User: The target is a muconolactone isomerase domain-containing protein: MQFLFAMRVKHDATPVTNEQRAMEVAYVKGKYAADTIRQVWTRADLPGACLLIEAADESAARATVEALPLMQAGKLEIQMFVPLLPYRGFGVAGQ
The starting antibody Fv, numbered sequentially along each of its heavy (HC) and light (LC) chains, is: VH: QVQLQESGPGLVKPSQTLSLTCSFSGFSLANEAIIPGWIRQPSGKGLEWLAYIFAADLKPYNPSLKSRLTISKDTSKNQVSLKITSVTAADTAVYFCARVIRLIMDYWGQGTLVTVSS VL: DIQMTQSTSSLSASVGDRVTITCRASQRISNKLAWYQQKPGKAVKLLIYYASKLQSGVPSRFSGSGSGTDYTLTISSLQQEDFATYFCQQTVDFHTTFGQGTKLEIK

Backbone model:
Amino acid sequence: MQFLFAMRVKHDATPVTNEQRAMEVAYVKGKYAADTIRQVWTRADLPGACLLIEAADESAARATVEALPLMQAGKLEIQMFVPLLPYRGFGVAGQ
Amino acid sequence: QVQLQESGPGLVKPSQTLSLTCSFSGFSLANEAIIPGWIRQPSGKGLEWLAYIFAADLKPYNPSLKSRLTISKDTSKNQVSLKITSVTAADTAVYFCARVIRLIMDYWGQGTLVTVSS
Amino acid sequence: DIQMTQSTSSLSASVGDRVTITCRASQRISNKLAWYQQKPGKAVKLLIYYASKLQSGVPSRFSGSGSGTDYTLTISSLQQEDFATYFCQQTVDFHTTFGQGTKLEIK
């Protein structure tokens, strides 16, 4: 099942250190290679990211996001969470 | 019923390797949002953070001890270990493991005393 | 690293007293501060997180306040079981640091 997260940098967040950034990048790359994080985007409207998460349920999806080094460092917050279903219009012939 | 229990050797000789294990119950280390950590306290002194093990096997170490520390996790046993190489009398302390969420240590073990003595 | 300083190493007080313990950070920490209680032979106990939020199961006589670099833990009416050592911790940096501790002793 897939889940869409919109994340933003908290208004009062202190600057991200080089170590925090390196750990965030390593975490995201590992999860991308494992198909747990299916896509990541940098937001164009405000500082933040969007993530498409592959997980068995909402609890597992939220755990994946909470484990982000920048979530653990208190730099990010979840702005939006949307569980997703396949688009039914494609299911007739081209899934 | 979150519980943490440290296990250690009690006594270690100088220059040897100190090995510690922490056993967790009441939650699973498979939850990557929950971070195991190690802290120590020399007698009559303050608390000193040693290491975390984050998701994806990311391992921040205290910079003053980094070359001597190794943290590892065994999710199947619900255990975390810490090794400190080349120990001296300065490594004599009570060693605690902790559950860490967003850098806050919400549960601690009772601690295990390790004495470094010839 | 951010240094955390507890200028008072020990404090004497009586049951029923209002007690204040202070902690200073070497730089601004945006209220990312925790308070812990330590008694000999027991697991360390979290009291306060994010400077002012009370941990579940902690008595309401404990409170935290402060901002910027200066933070306080207050016990509004001291009980017998509150004689312990108290530590602050900055939770800003992965390289977390603790204050030296303030031992609260019976007068």

All structures and effects here are computed predictions, with nothing measured in a lab.

What does HC A56L do?

Advisor: It is predicted to strengthen binding. In CDR-H2, the alanine contacts only target Y27, while leucine also reaches G30 and K31 on the same helix. The longer nonpolar side chain probably covers more of that surface, which appears to outweigh the loss of packing between LC H95 and target E19. This variant becomes the baseline.

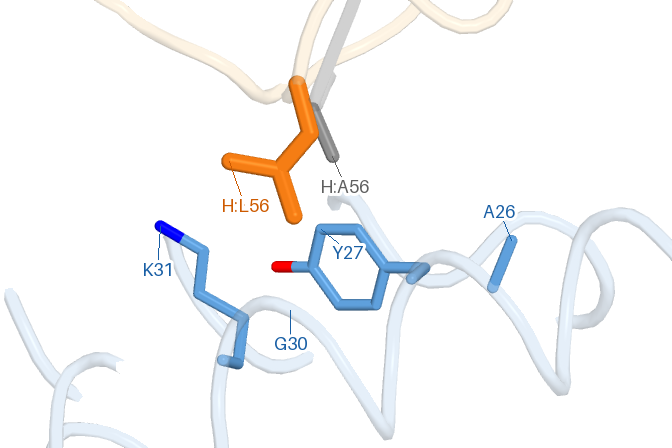
HC A56L beside target A26, Y27, G30 and K31, with the old side chain gray, the new one orange and the target residues blue. Here and below, any dashes link polar atoms that lie close in one sampled model; the text goes by what most predictions agree on, which may be fewer bonds.

User: How does HC N31W/L56Q compare with that baseline?

Advisor: It ranks lower, so neither mutation is kept. In CDR-H1, tryptophan rests against target A63, which the asparagine only grazes. Glutamine at HC 56 meets the same target residues as leucine: Y27, G30 and K31. A polar amide may suit that patch less well, but either mutation could be responsible.

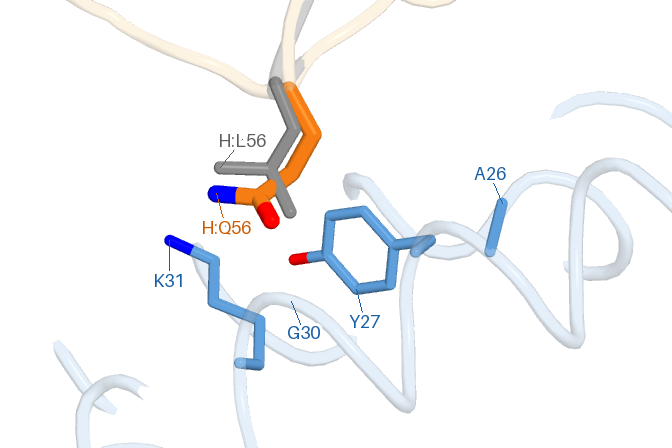
HC L56Q with target A26, Y27, G30 and K31.

User: What about HC F54V?

Advisor: This is predicted to weaken binding sharply, and the baseline stays. The CDR-H2 phenylalanine lies against target M23 and Q72. With valine there is no reliable model of the complex, so its contacts cannot be described. A small branched side chain plausibly fails to fill the space the ring occupies.

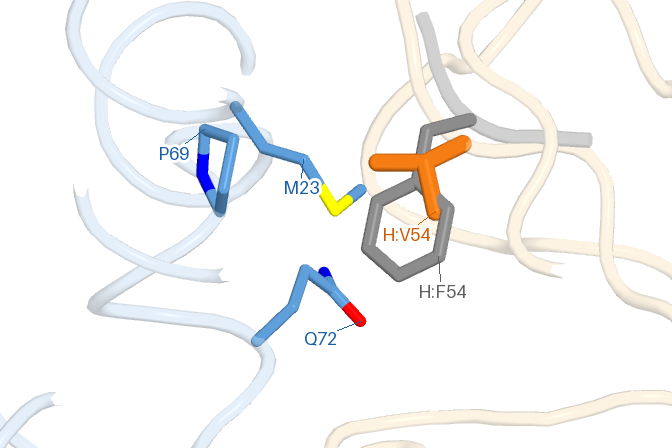
HC F54V with target M23, P69 and Q72.

User: What happens with HC I35Q/LC D93S?

Advisor: The variant scores far below the baseline and is dropped. HC I35 in CDR-H1 sits against target Q72, whereas glutamine hardly reaches it. LC D93 in CDR-L3 skims target T17, Q20 and K75, and serine skims only Q20.

Elsewhere, LC K32 loses its hydrogen bond to the target G74 backbone, although LC H95 regains packing with target E19 and HC R102 is no longer near the like charge of target K10. Looser packing around target Q72 may matter, but the effects of the mutations cannot be separated.

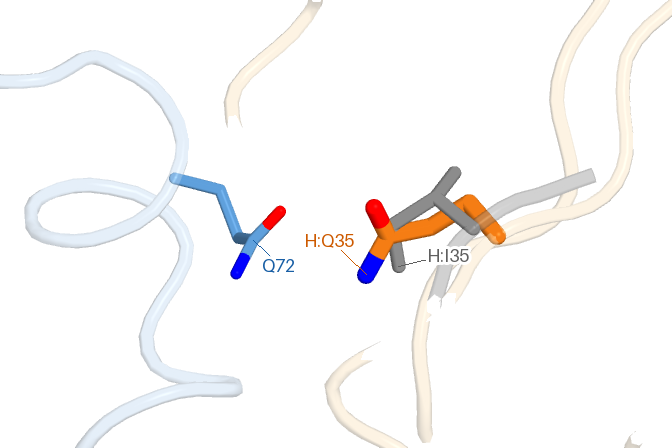
HC I35Q next to target Q72.

User: And LC K32Q?

Advisor: It is predicted to stabilize the complex and joins HC A56L in the baseline. The CDR-L1 lysine hydrogen-bonds to the target G74 backbone, but it also holds a positive charge near target K10. Neutral glutamine bonds to the target A73 backbone instead, probably relieving repulsion while still offering a hydrogen bond donor.

LC R28 also gains a hydrogen bond to the target D12 backbone, and the LC V92 backbone gains one to target Q20. HC I35 loses its packing against target Q72.

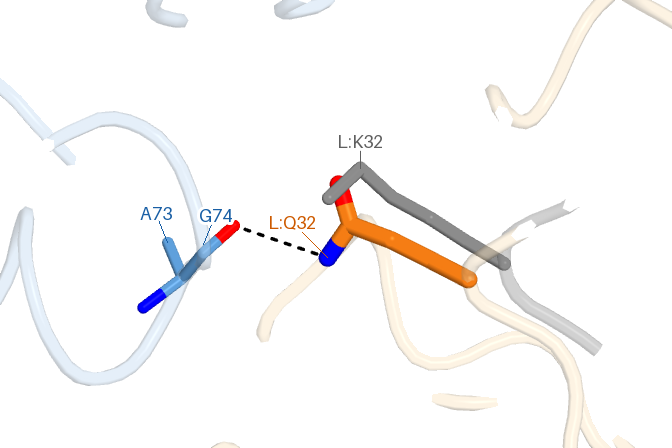
LC K32Q with target A73 and G74.

User: How does LC V92Y fare?

Advisor: It ranks lower, so valine stays. In CDR-L3, valine contacts target T14 while its backbone bonds to target Q20. Tyrosine keeps the T14 contact and adds a hydrogen bond there, but gives up the bond to Q20.

The bonds from LC R28 and LC Q32 to the target backbone also disappear, as does packing between LC F94 and target E19. The bulky ring may displace the surrounding light-chain loops.

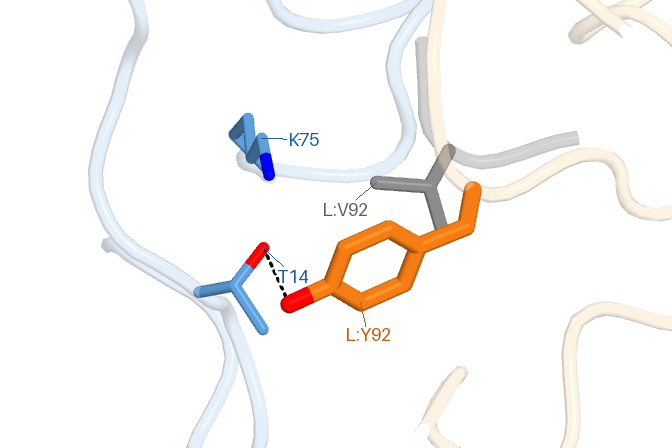
LC V92Y with target T14 and K75.

User: What is the effect of HC E32F?

Advisor: It is predicted to be deleterious and is not carried forward. The CDR-H1 glutamate forms a salt bridge with target K31. Phenylalanine trades this for packing against target K31, A63, T64 and A67, and HC R102 picks up packing with target Q72. The charge pair seems to be worth more here than the broader contact.

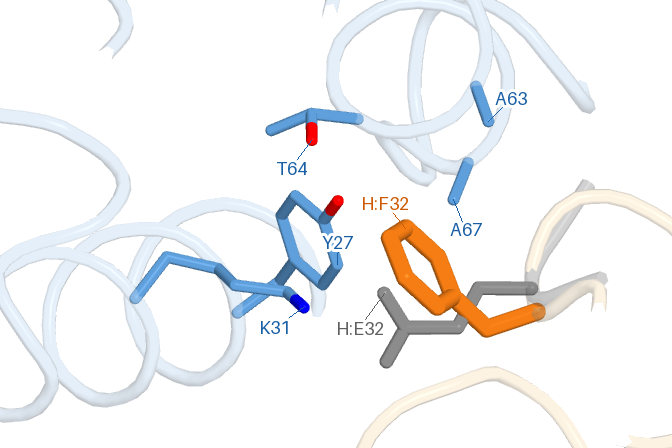
HC E32F among target Y27, K31, A63, T64 and A67.

User: What does HC F54R give?

Advisor: It ranks far lower, leaving the baseline unchanged. Phenylalanine fits against target M23 and Q72, but the arginine variant cannot be placed on the target with confidence. Arginine has ample length, so the likely difficulty is putting a flexible, charged group where a nonpolar ring meets methionine.

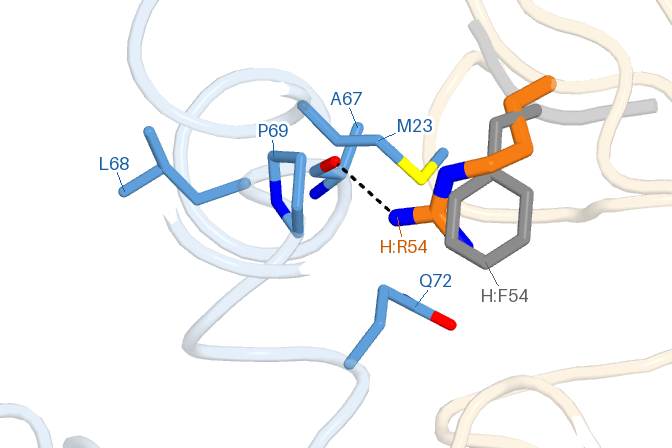
HC F54R with target M23, A67, L68, P69 and Q72.

User: How about HC A55V?

Advisor: This scores below the baseline, and alanine is retained. Either side chain at this CDR-H2 position contacts target Y27, so the extra bulk finds no new partner. In the variant, LC D93 also sits near target E19, another negative charge, but the contacts do not clearly explain the result.

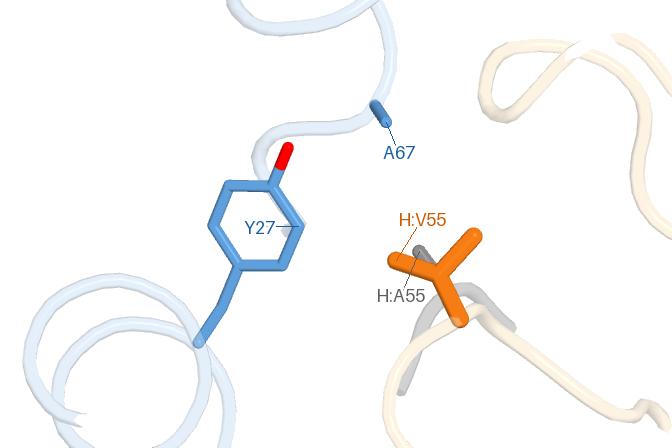
HC A55V beside target Y27 and A67.

User: And HC F54Y?

Advisor: It is predicted to destabilize the complex greatly, so phenylalanine remains. Tyrosine still lies against target M23 and Q72, but other contacts give way. HC L58 loses target M23, LC F94 loses target P69, and the LC V92 backbone no longer bonds to target Q20. The only chemical addition is a hydroxyl, which suggests that this site has little tolerance for extra length or polarity at the ring's tip.

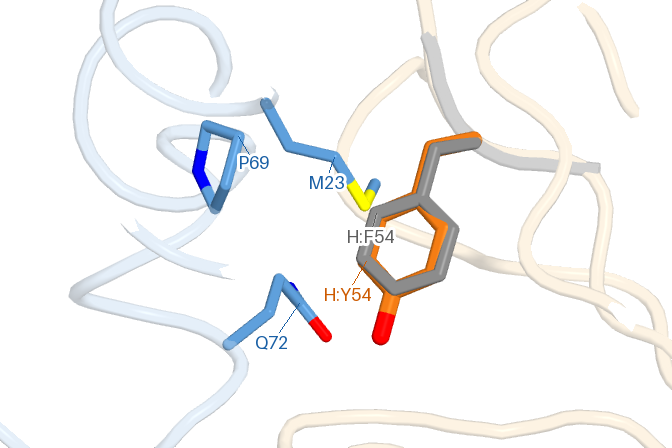
HC F54Y with target M23, P69 and Q72.

User: What happens with HC L103F/LC V92F?

Advisor: The pair is predicted to be strongly deleterious, and neither is kept. In CDR-H3, phenylalanine presses against target Q72 and A73, which leucine only brushes. At LC 92, phenylalanine retains contact with target T14 but loses the backbone bond to target Q20.

LC R28 and S30 lose their bonds to the target D12 backbone, and LC Q32 loses its bond to target A73. The resemblance to LC V92Y suggests that a ring at LC 92 disturbs this network, though HC L103F may share the blame.

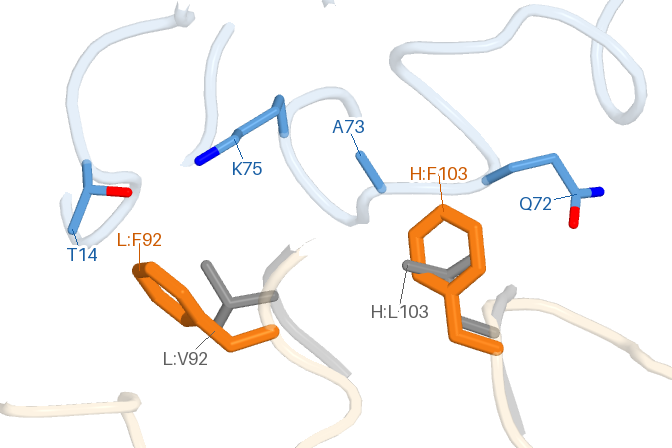
LC V92F and HC L103F with target T14, Q72, A73 and K75.

User: How does HC F54E compare?

Advisor: It scores far below the baseline and is set aside. No dependable binding arrangement emerges, so glutamate's contacts are unknown. Replacing the ring beside target M23 and Q72 with a carboxylate probably sacrifices nonpolar packing and introduces a charge that is costly to shield from water.

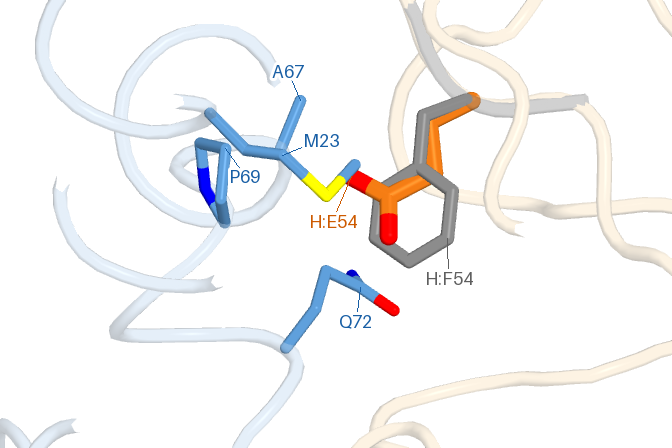
HC F54E with target M23, A67, P69 and Q72.

User: What about HC R102E?

Advisor: The charge reversal is predicted to weaken binding, so arginine stays. In CDR-H3, it forms a salt bridge with target E66 despite lying near positively charged target K10. Glutamate preserves the backbone hydrogen bond to target Q72 but loses the bridge, and LC S30 loses packing with target D12. Pairing with target E66 apparently matters more than avoiding target K10.

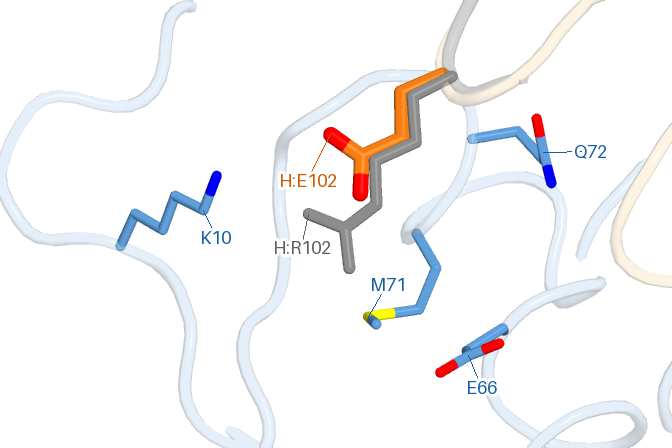
HC R102E with target K10, E66, M71 and Q72.

User: What does HC I34L do?

Advisor: It is predicted to be about neutral, and the baseline keeps isoleucine. Neither residue at this CDR-H1 position makes a consistent target contact, which fits a small effect from swapping similar side chains. HC L58 gains contact with target A26, without a clear benefit.

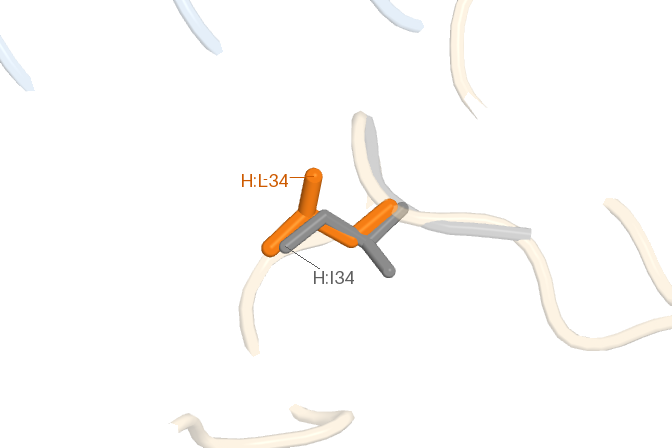
HC I34L, with no target residue near enough to be drawn.

User: And HC V100A/LC V92D?

Advisor: This variant ranks higher and becomes the baseline. Aspartate at LC 92 keeps valine's packing with target T14 and its backbone bond to target Q20, while adding a hydrogen bond to T14 and a salt bridge with target K75. At HC 100 in CDR-H3, neither valine nor alanine consistently touches the target.

HC I35 and R102 also gain packing against target Q72, and LC S30 adds a hydrogen bond to target D12. A compact acid beside threonine and lysine is a plausible explanation, but neither mutation is tested alone, and HC V100A could contribute indirectly.

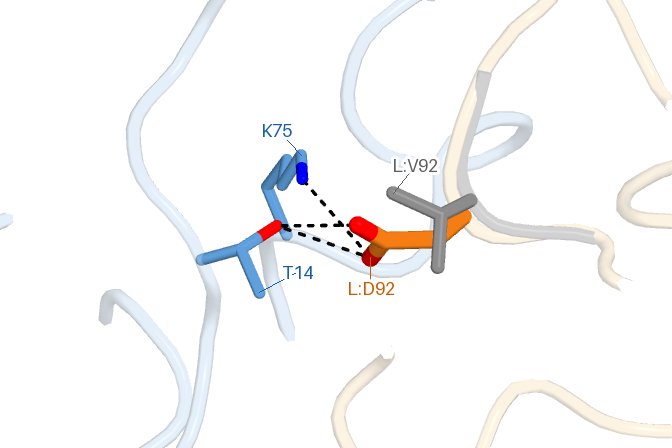
LC V92D with target T14 and K75.

User: Which design ranks highest overall?

Advisor: The one carrying HC A56L/V100A and LC K32Q/V92D. It ranks far above the start, and its interface is predicted with confidence.

Its sequence is: VH: QVQLQESGPGLVKPSQTLSLTCSFSGFSLANEAIIPGWIRQPSGKGLEWLAYIFALDLKPYNPSLKSRLTISKDTSKNQVSLKITSVTAADTAVYFCARAIRLIMDYWGQGTLVTVSS VL: DIQMTQSTSSLSASVGDRVTITCRASQRISNQLAWYQQKPGKAVKLLIYYASKLQSGVPSRFSGSGSGTDYTLTISSLQQEDFATYFCQQTDDFHTTFGQGTKLEIK

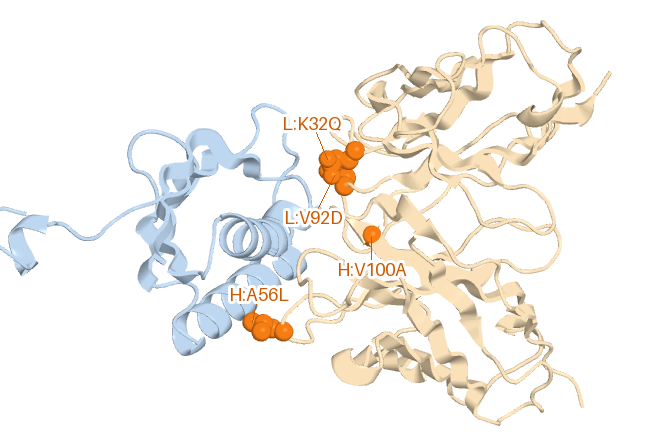
The whole final complex, with the target pale blue, the binder pale orange and the side chains that differ from the start as orange spheres.

User: What does this target want from a binder?

Advisor: The predictions favor closely fitted nonpolar side chains along the target helix bearing M23 and Y27. HC 54 calls for phenylalanine, since valine, arginine, glutamate and even tyrosine all rank far lower. Alanine is preferred to valine at HC 55, while leucine is preferred to alanine at HC 56. HC L58, HC P60 and LC F94 complete the modelled packing around target M23, though no variant tests them.

They also favor complementary charges: HC E32 with target K31, HC R102 with target E66, and probably LC D92 with target K75. At LC 32, near target K10, neutral glutamine ranks above lysine.

Around these, the modelled interface holds target Q72 with HC A33, I35, F54 and R102. Hydrogen bonds link LC R28 and S30 to target D12, LC Q32 to target A73, LC D92 to target T14 and Q20, and LC H95 to target E19.

The predictions argue against replacing HC F54, enlarging HC A55, giving up the heavy-chain salt bridges, or putting an aromatic ring at LC 92, where added bulk appears to cost the neighboring hydrogen bonds.